Engineer: The site on this MoaD/ThiS family protein from Nitrososphaerota mixes exposed hydrophobic side chains with charges and backbone polar groups. How does a small helical binder cover the greasy parts without leaving the polar ones stranded?

The target sequence: MRSMHLSEGSDVKQKILVRILGPLKELSEVSALELETSGDESVLDALRKLPEKLRERILEADEVSPDILLLVDGVEVSCLGSPKKIPVREVKEISLVPVVHGG

The starting 68-residue minibinder: QSVEKAFGKIIILFAEGSPGDIKEAVEIYKSVVEEDPESAAKKFKKHISSPKIRGYFEELMKEVKKAQ

Computed backbone of the complex, before any changes:
Amino acid sequence: MRSMHLSEGSDVKQKILVRILGPLKELSEVSALELETSGDESVLDALRKLPEKLRERILEADEVSPDILLLVDGVEVSCLGSPKKIPVREVKEISLVPVVHGG
Amino acid sequence: QSVEKAFGKIIILFAEGSPGDIKEAVEIYKSVVEEDPESAAKKFKKHISSPKIRGYFEELMKEVKKAQ
Repeated sequence: MRSMHLSEGSDVKQKILVRILGPLKELSEVSALELETSGDESVLDALRKLPEKLRERILEADEVSPDILLLVDGVEVSCLGSPKKIPVREVKEISLVPVVHGG
Repeated sequence: QSVEKAFGKIIILFAEGSPGDIKEAVEIYKSVVEEDPESAAKKFKKHISSPKIRGYFEELMKEVKKAQ
């Protein structure tokens, strides 16, 4: 009977910084927080870890709310692709920005 | 420096919204247009066509016009 190969260190944990901008800070009561991420989690998976009040404002049915702009390492996410397909292991910072509706 | 990162920083600065932040955002935009006008125009057109982003870039253009 052969032993299975043990894979240690392949599931690296890391932290990402979440910046919270504008009026959203009233919900979070902070301007930044850290999320612990692991493995092949996506940006969407990381956002699901936000505190409940903030998460409910940011996410609607597994998608970022239409009232929220998401930036990943300083780049607006539509330039990169879907949050559910962007791996967090390559991400240092996420910014949550309220959408400005025209007047 | 990439146009995408510059435009992202402009969005962040407008979201913070101080007069200094707005001035910095305008300077970044002018620098990007001067350094790579074709890429800047392409990305600007994409951003102004996006409902989520349009508001920030409409405000940016108002401020750029004031700085002329």

Analyst: All structures and binding outcomes here are computed, and none is measured. Initially, the binder's first helix lies against target L21, L71 and V75, while its fourth helix and the preceding loop meet target L69 and the stretch from V97 to V100. Each variant mutates the binder and is compared with the parent, the best design so far.

Engineer: What happens with E4->G, E16->R, K46->G and K52->F?

Analyst: Computed binding drops sharply, and no reliable pose emerges. The parent's K52 hydrogen-bonds to the backbone of target S65 and I68, which a phenyl ring cannot do. Binder E16 forms a salt bridge with target K25, where arginine would bring like charges together. Either change could contribute.

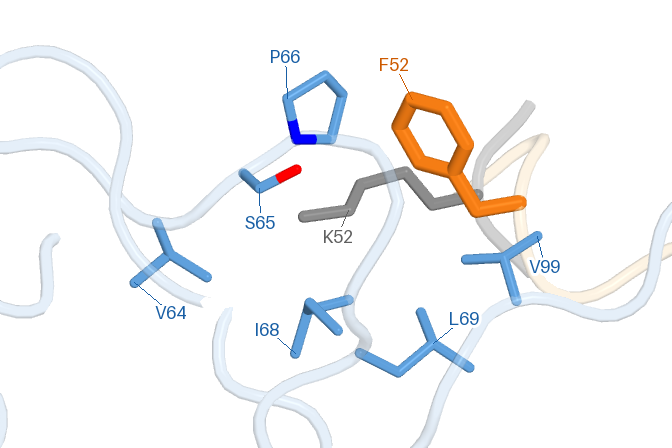
K52->F beside target S65, P66, I68 and L69, with the old side chain gray, the new one orange and target residues blue. Here and below, any dashes link polar atoms that lie close in one sampled model; only those that persist from model to model count as bonds in the text.

Engineer: And I11->V, A15->Q, E16->W and P51->G?

Analyst: This variant is predicted to bind far more weakly, with no dependable placement. In the first helix, valine shortens a side chain resting on target L69 and V97, while tryptophan removes the charge paired with target K25. Glycine may also loosen the binder's loop.

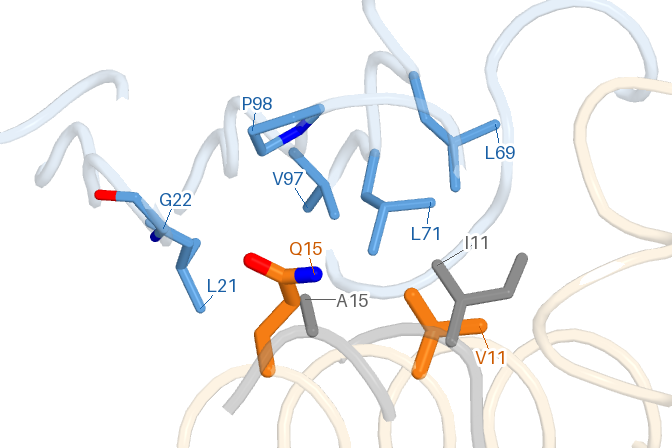
A15->Q and I11->V near target L21, L69, L71 and V97.

Engineer: What about K5->E, I28->L and I48->T?

Analyst: Computed binding is essentially unchanged, so the parent stays. Binder K5 lies against target V75, whereas glutamate only grazes G74 and V75, suggesting that this contact matters little. Binder positions 28 and 48 make no lasting target contact before or after.

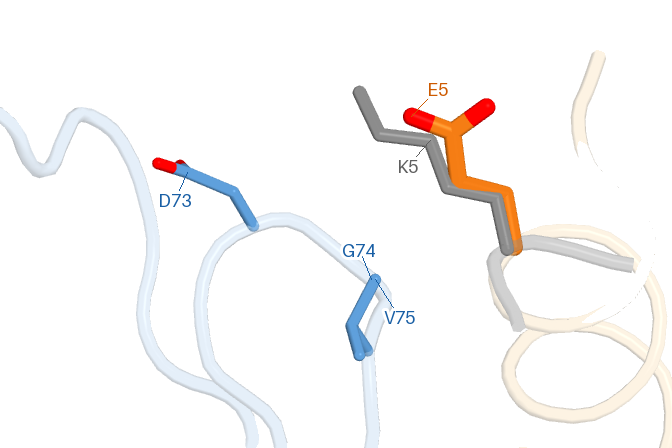
K5->E beside target D73, G74 and V75.

Engineer: How do K5->S, G8->R, K9->A and I12->K fare?

Analyst: They are predicted to diminish binding greatly, leaving the pose uncertain. Binder G8 sits by target L71 and G74, possibly with little room for arginine. Lysine replaces the binder isoleucine covering target L71 and would put a positive charge near target R19.

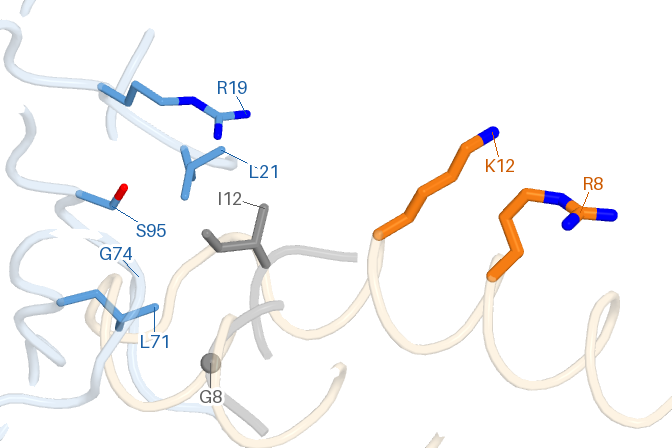
I12->K and G8->R laid onto the parent's pose, near target R19, L71 and G74.

Engineer: Suppose the mutations are K5->T, K9->P, K52->I and G55->R.

Analyst: Computed binding goes far down, without a trustworthy pose. Isoleucine lacks the amine that binder K52 offers the target backbone. Proline may also distort the binder's first helix, since it cannot donate a helical hydrogen bond.

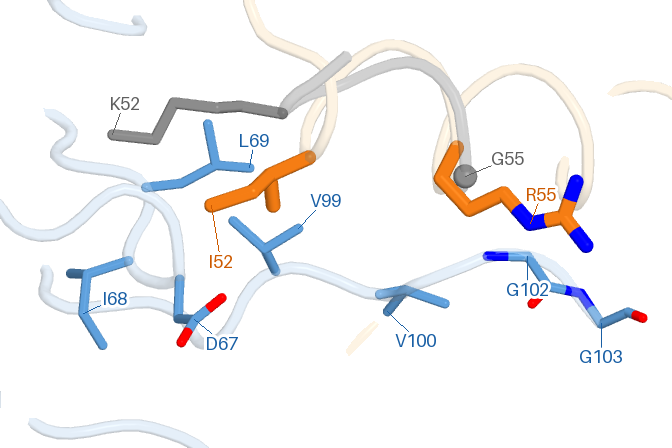
K52->I and G55->R laid onto the parent's pose, near target I68, L69, V99 and V100.

Engineer: What comes of G8->L, K46->N and K52->Y?

Analyst: Much weaker binding is predicted, and the binder finds no clear position. Leucine may crowd target L71 and G74. Tyrosine can donate a hydrogen bond, but its rigid ring probably cannot follow lysine's path past target P66 and L69 to the backbone.

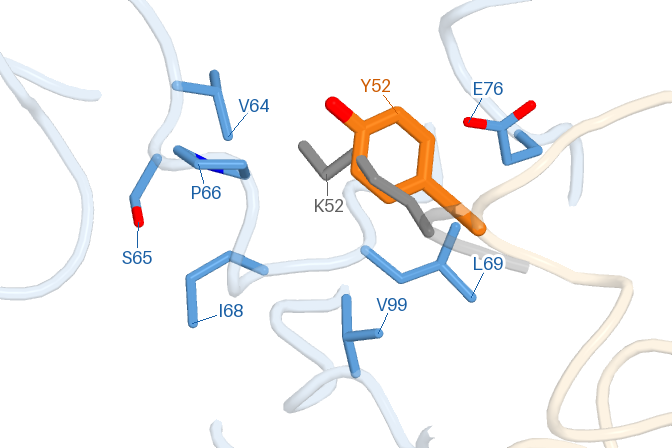
K52->Y beside target S65, P66, I68 and L69.

Engineer: And G8->M, A15->N and Y56->F?

Analyst: Together they are predicted to weaken binding severely, with no convincing pose. Binder Y56, in the fourth helix, lies on target L69, V97 and V100 and hydrogen-bonds to the backbone of P98. Phenylalanine keeps the ring but loses the hydroxyl. The other mutations enlarge small interface residues, so the cause remains open.

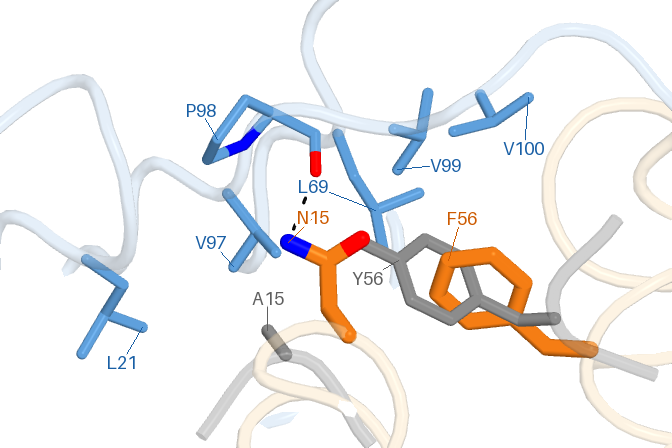
Y56->F and A15->N near target L21, L69, V97 and P98.

Engineer: What do K5->Y, A15->P, E16->R and K46->E do?

Analyst: Computed binding falls steeply, and the placement is unreliable. Arginine again reverses the charge facing target K25, while the neighboring proline could bend the binder's helix where it meets target L21.

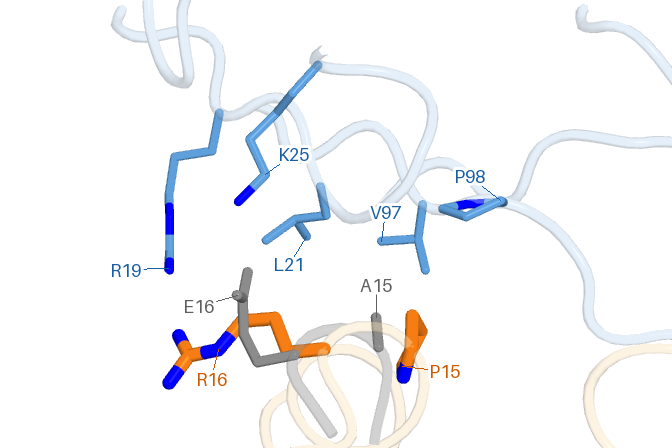
E16->R and A15->P laid onto the parent's pose, near target L21, K25 and V97.

Engineer: How about A15->P, E16->F, K46->R and Y56->D?

Analyst: The variant is predicted to bind much more weakly and has no credible pose. Besides introducing proline, it gives up the salt bridge to target K25. Aspartate also replaces a ring with a short, charged group, seemingly a poor cover for target L69 and V97.

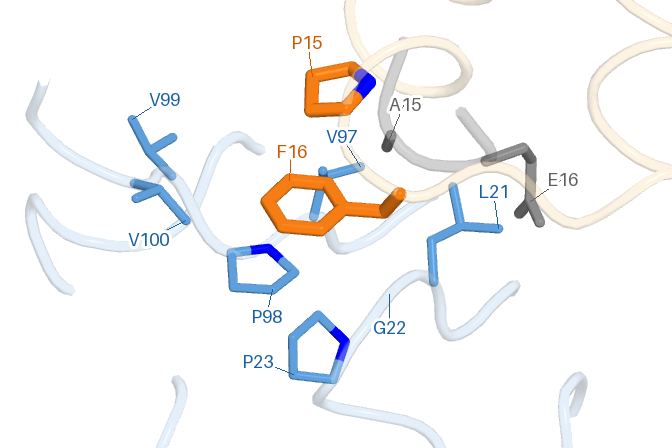
E16->F and A15->P near target L21, G22, P23 and P98.

Engineer: Where do E4->R, K5->L, K46->I and K52->E lead?

Analyst: To a large fall in computed binding, though there is a pose to inspect. Binder E52 still touches target L69 and V99, but loses P66 and the hydrogen bonds to S65 and I68. A carboxylate cannot donate to backbone carbonyls, which may explain much of the fall. Binder L5 retains target V75, R4 keeps only C79, and I46 loses a faint touch on S78.

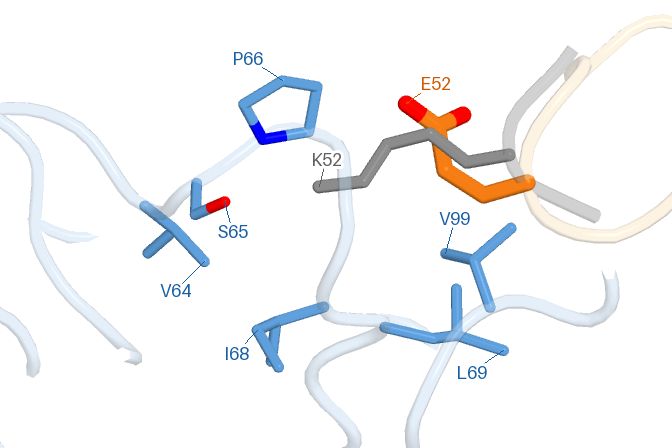
K52->E beside target S65, P66, I68, L69 and V99.

Engineer: What about A15->T, E16->W, G55->Y and Y56->F?

Analyst: These are predicted to diminish binding greatly. Binder W16 spreads over target L21, G22, P23 and P98 and hydrogen-bonds to the P98 backbone, but the salt bridge to K25 disappears. Binder F56 keeps none of tyrosine's steady contacts, and T15 and Y55 only skim the target. The added contacts apparently cannot repay the losses.

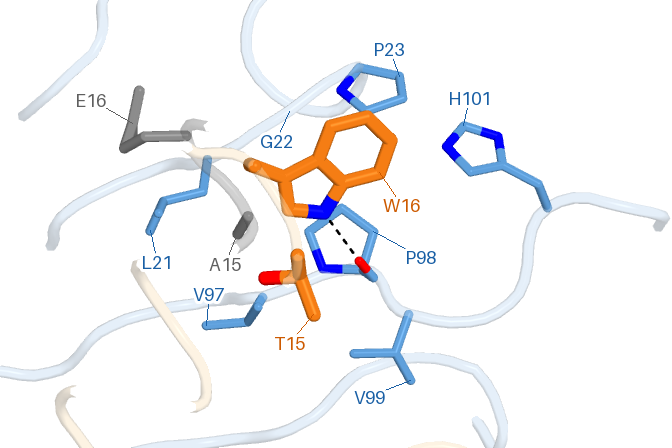
E16->W and A15->T near target L21, G22, P23 and P98.

Engineer: And K52->F, G55->I and Y56->R?

Analyst: Computed binding goes down heavily. The pose shifts, and none of the new side chains stays in contact with the target. Binder I11 gains target E76 and binder H47 settles against target C79, but binder I53 loses E76. This suggests that the original loop and fourth helix help fix the orientation.

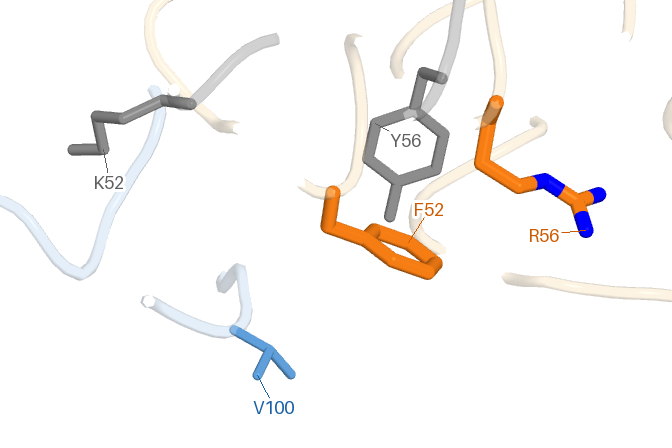
K52->F and Y56->R near target V100, with the old binder laid onto the new pose.

Engineer: What happens with I12->E, H47->F and I53->L?

Analyst: They are predicted to strengthen binding, and this variant becomes the parent. Binder E12 keeps target L71 and adds L21, a salt bridge to R19 and a hydrogen bond to S95, despite the like charge of nearby E93. Glutamate seems suited to this boundary, with carbons for the leucines and a charged tip for the polar groups. In the third helix, F47 rests on target C79, which histidine only brushed. Binder L53 retains target L69 and E76. The credit cannot be divided among these mutations.

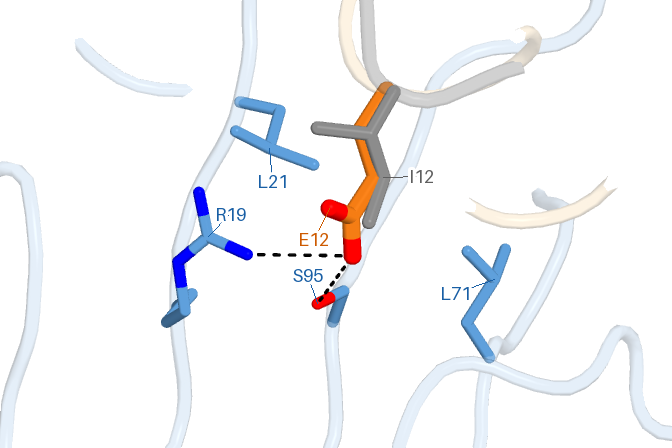
I12->E beside target R19, L21, L71 and S95.

Engineer: From that parent, what of I11->Q, E12->Q, K52->Y and Y56->L?

Analyst: Far weaker binding is predicted, with no secure pose. Glutamine at binder position 12 cannot form the salt bridge to target R19, and at 11 it brings a polar group against V97. The backbone hydrogen bonds made by binder K52 and Y56 are probably lost too.

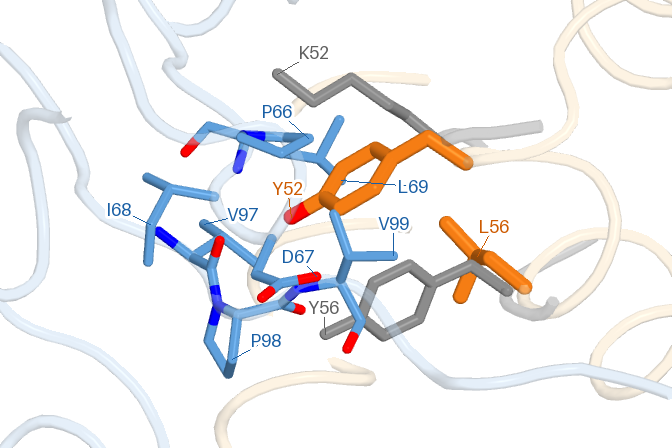
K52->Y and Y56->L laid onto the parent's pose, near target P66, I68, L69 and P98.

Engineer: How do G8->Y, I11->K and Y56->V fare?

Analyst: Computed binding plunges, and the pose is unresolved. Binder Y56 spans target L69 and V97 through V100, which is probably beyond valine's reach. Lysine puts charge beside target V97, and the new tyrosine may crowd L71.

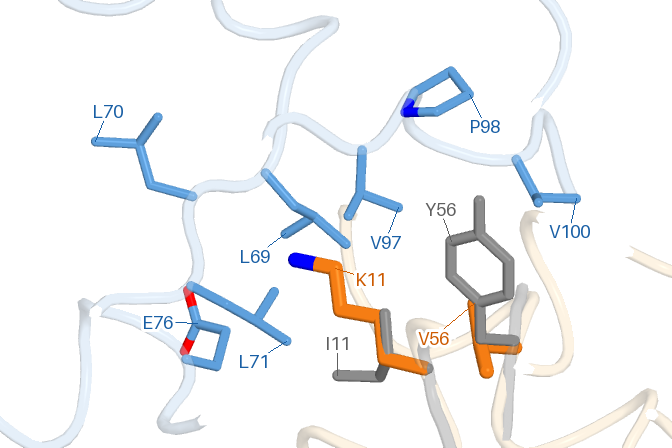
Y56->V and I11->K laid onto the parent's pose, near target L69, E76, V97 and P98.

Engineer: And E12->I, V32->A, E34->K and K43->T?

Analyst: This variant is predicted to bind more tightly and becomes the parent. Restored binder I12 touches only target L71, giving up the bonds to R19 and S95 but also the like-charge encounter with E93. Binder K46 gains a hydrogen bond to the backbone of target S78, while A32, K34 and T43 make no lasting target contact. The contacts do not clearly explain the gain.

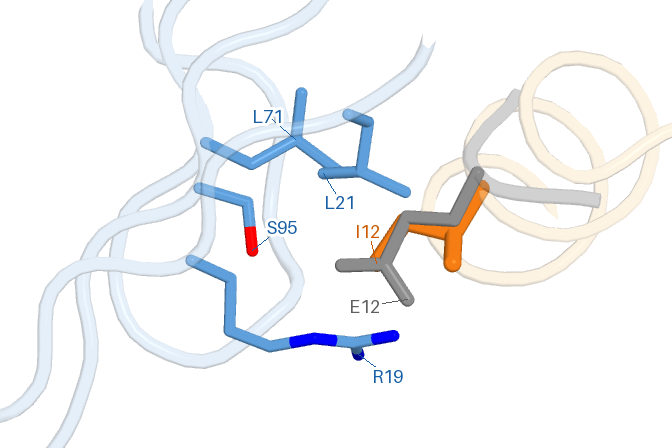
E12->I beside target R19, L21, L71 and S95.

Engineer: What follows from E4->Q, I12->F, K46->L and K52->D?

Analyst: A steep decline in computed binding, without a reliable pose. Aspartate is short and cannot donate lysine's hydrogen bonds to target S65 and I68. Leucine likewise lacks the amine that binder K46 can offer target S78, and phenylalanine may fit poorly against L71.

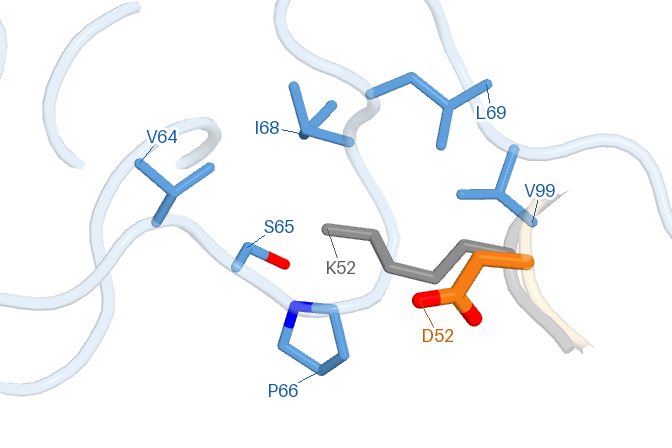
K52->D beside target S65, P66, I68 and L69.

Engineer: What about I11->N, L53->H and G55->V?

Analyst: They are predicted to weaken binding greatly, leaving the placement in doubt. Binder I11 contacts target E76 and V97, and binder L53 contacts L69 and E76. More polar replacements may be costly to bury there, and branched valine is an awkward helix residue.

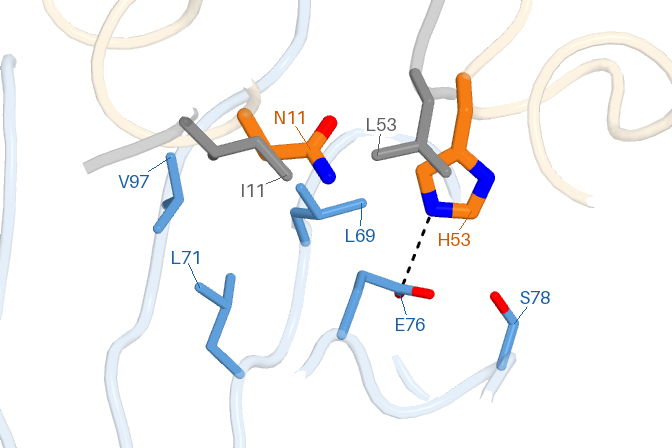
L53->H and I11->N near target L69, E76 and V97.

Engineer: And Q1->S, E4->L, I12->E and F57->M?

Analyst: These are predicted to boost binding, so they are kept. Binder L4 covers target V75 and C79, a plausible hydrophobic match, where the parent's glutamate reaches only C79. Binder E12 recovers target R19, L21 and S95, and binder E16 adds a hydrogen bond to the G22 backbone. Binder I11 and K46 lose interactions, while S1 and M57 have no steady target partners. Since position 12 changes in both directions in improved variants, its own contribution is uncertain.

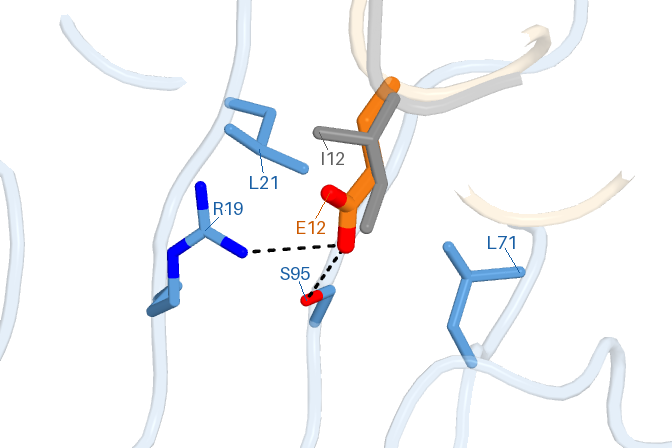
I12->E beside target R19, L21, L71 and S95.

Engineer: Which design is best overall?

Analyst: That one, with a confidently modelled interface and far tighter predicted binding than the start. It carries Q1->S, E4->L, I12->E, V32->A, E34->K, K43->T, H47->F, I53->L and F57->M.

Its sequence: SSVLKAFGKIIELFAEGSPGDIKEAVEIYKSAVKEDPESAAKTFKKFISSPKLRGYMEELMKEVKKAQ

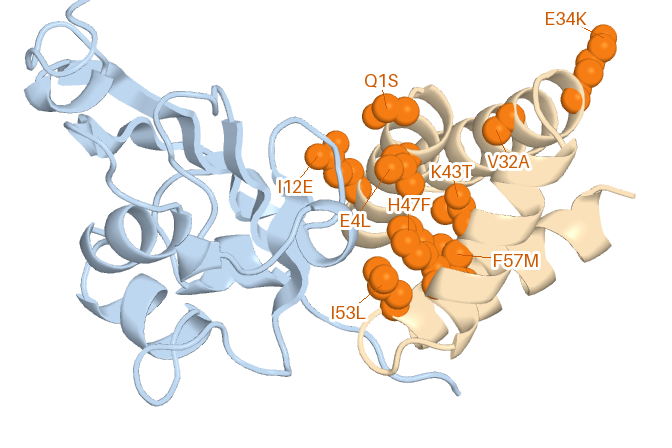
The whole final complex, with the target pale blue, the binder pale orange and side chains that differ from the start as orange spheres.

Engineer: So what does this target want from a binder?

Analyst: The predictions favor side chains that cover hydrophobic surface while supplying a polar partner. Binder K52 and Y56 both lie on target L69, with the lysine bonding to the backbone of S65 and I68 and the tyrosine to that of P98. Binder E16 covers target L21 and pairs with K25. Every variant replacing any of these has much weaker computed binding, though always alongside other mutations.

At binder position 12, both glutamate and isoleucine are compatible with covering target L71, and glutamate also engages R19 and S95. The best design adds hydrophobic packing, with binder L4 on target V75 and C79, F47 on C79, and L53 on L69 and E76.

More tentatively, the predictions favor keeping binder positions 8, 15 and 55 small and I11 in place. They argue against prolines within the first helix, positive charges facing target R19 or K25, and trading the backbone hydrogen bonds for hydrophobic bulk.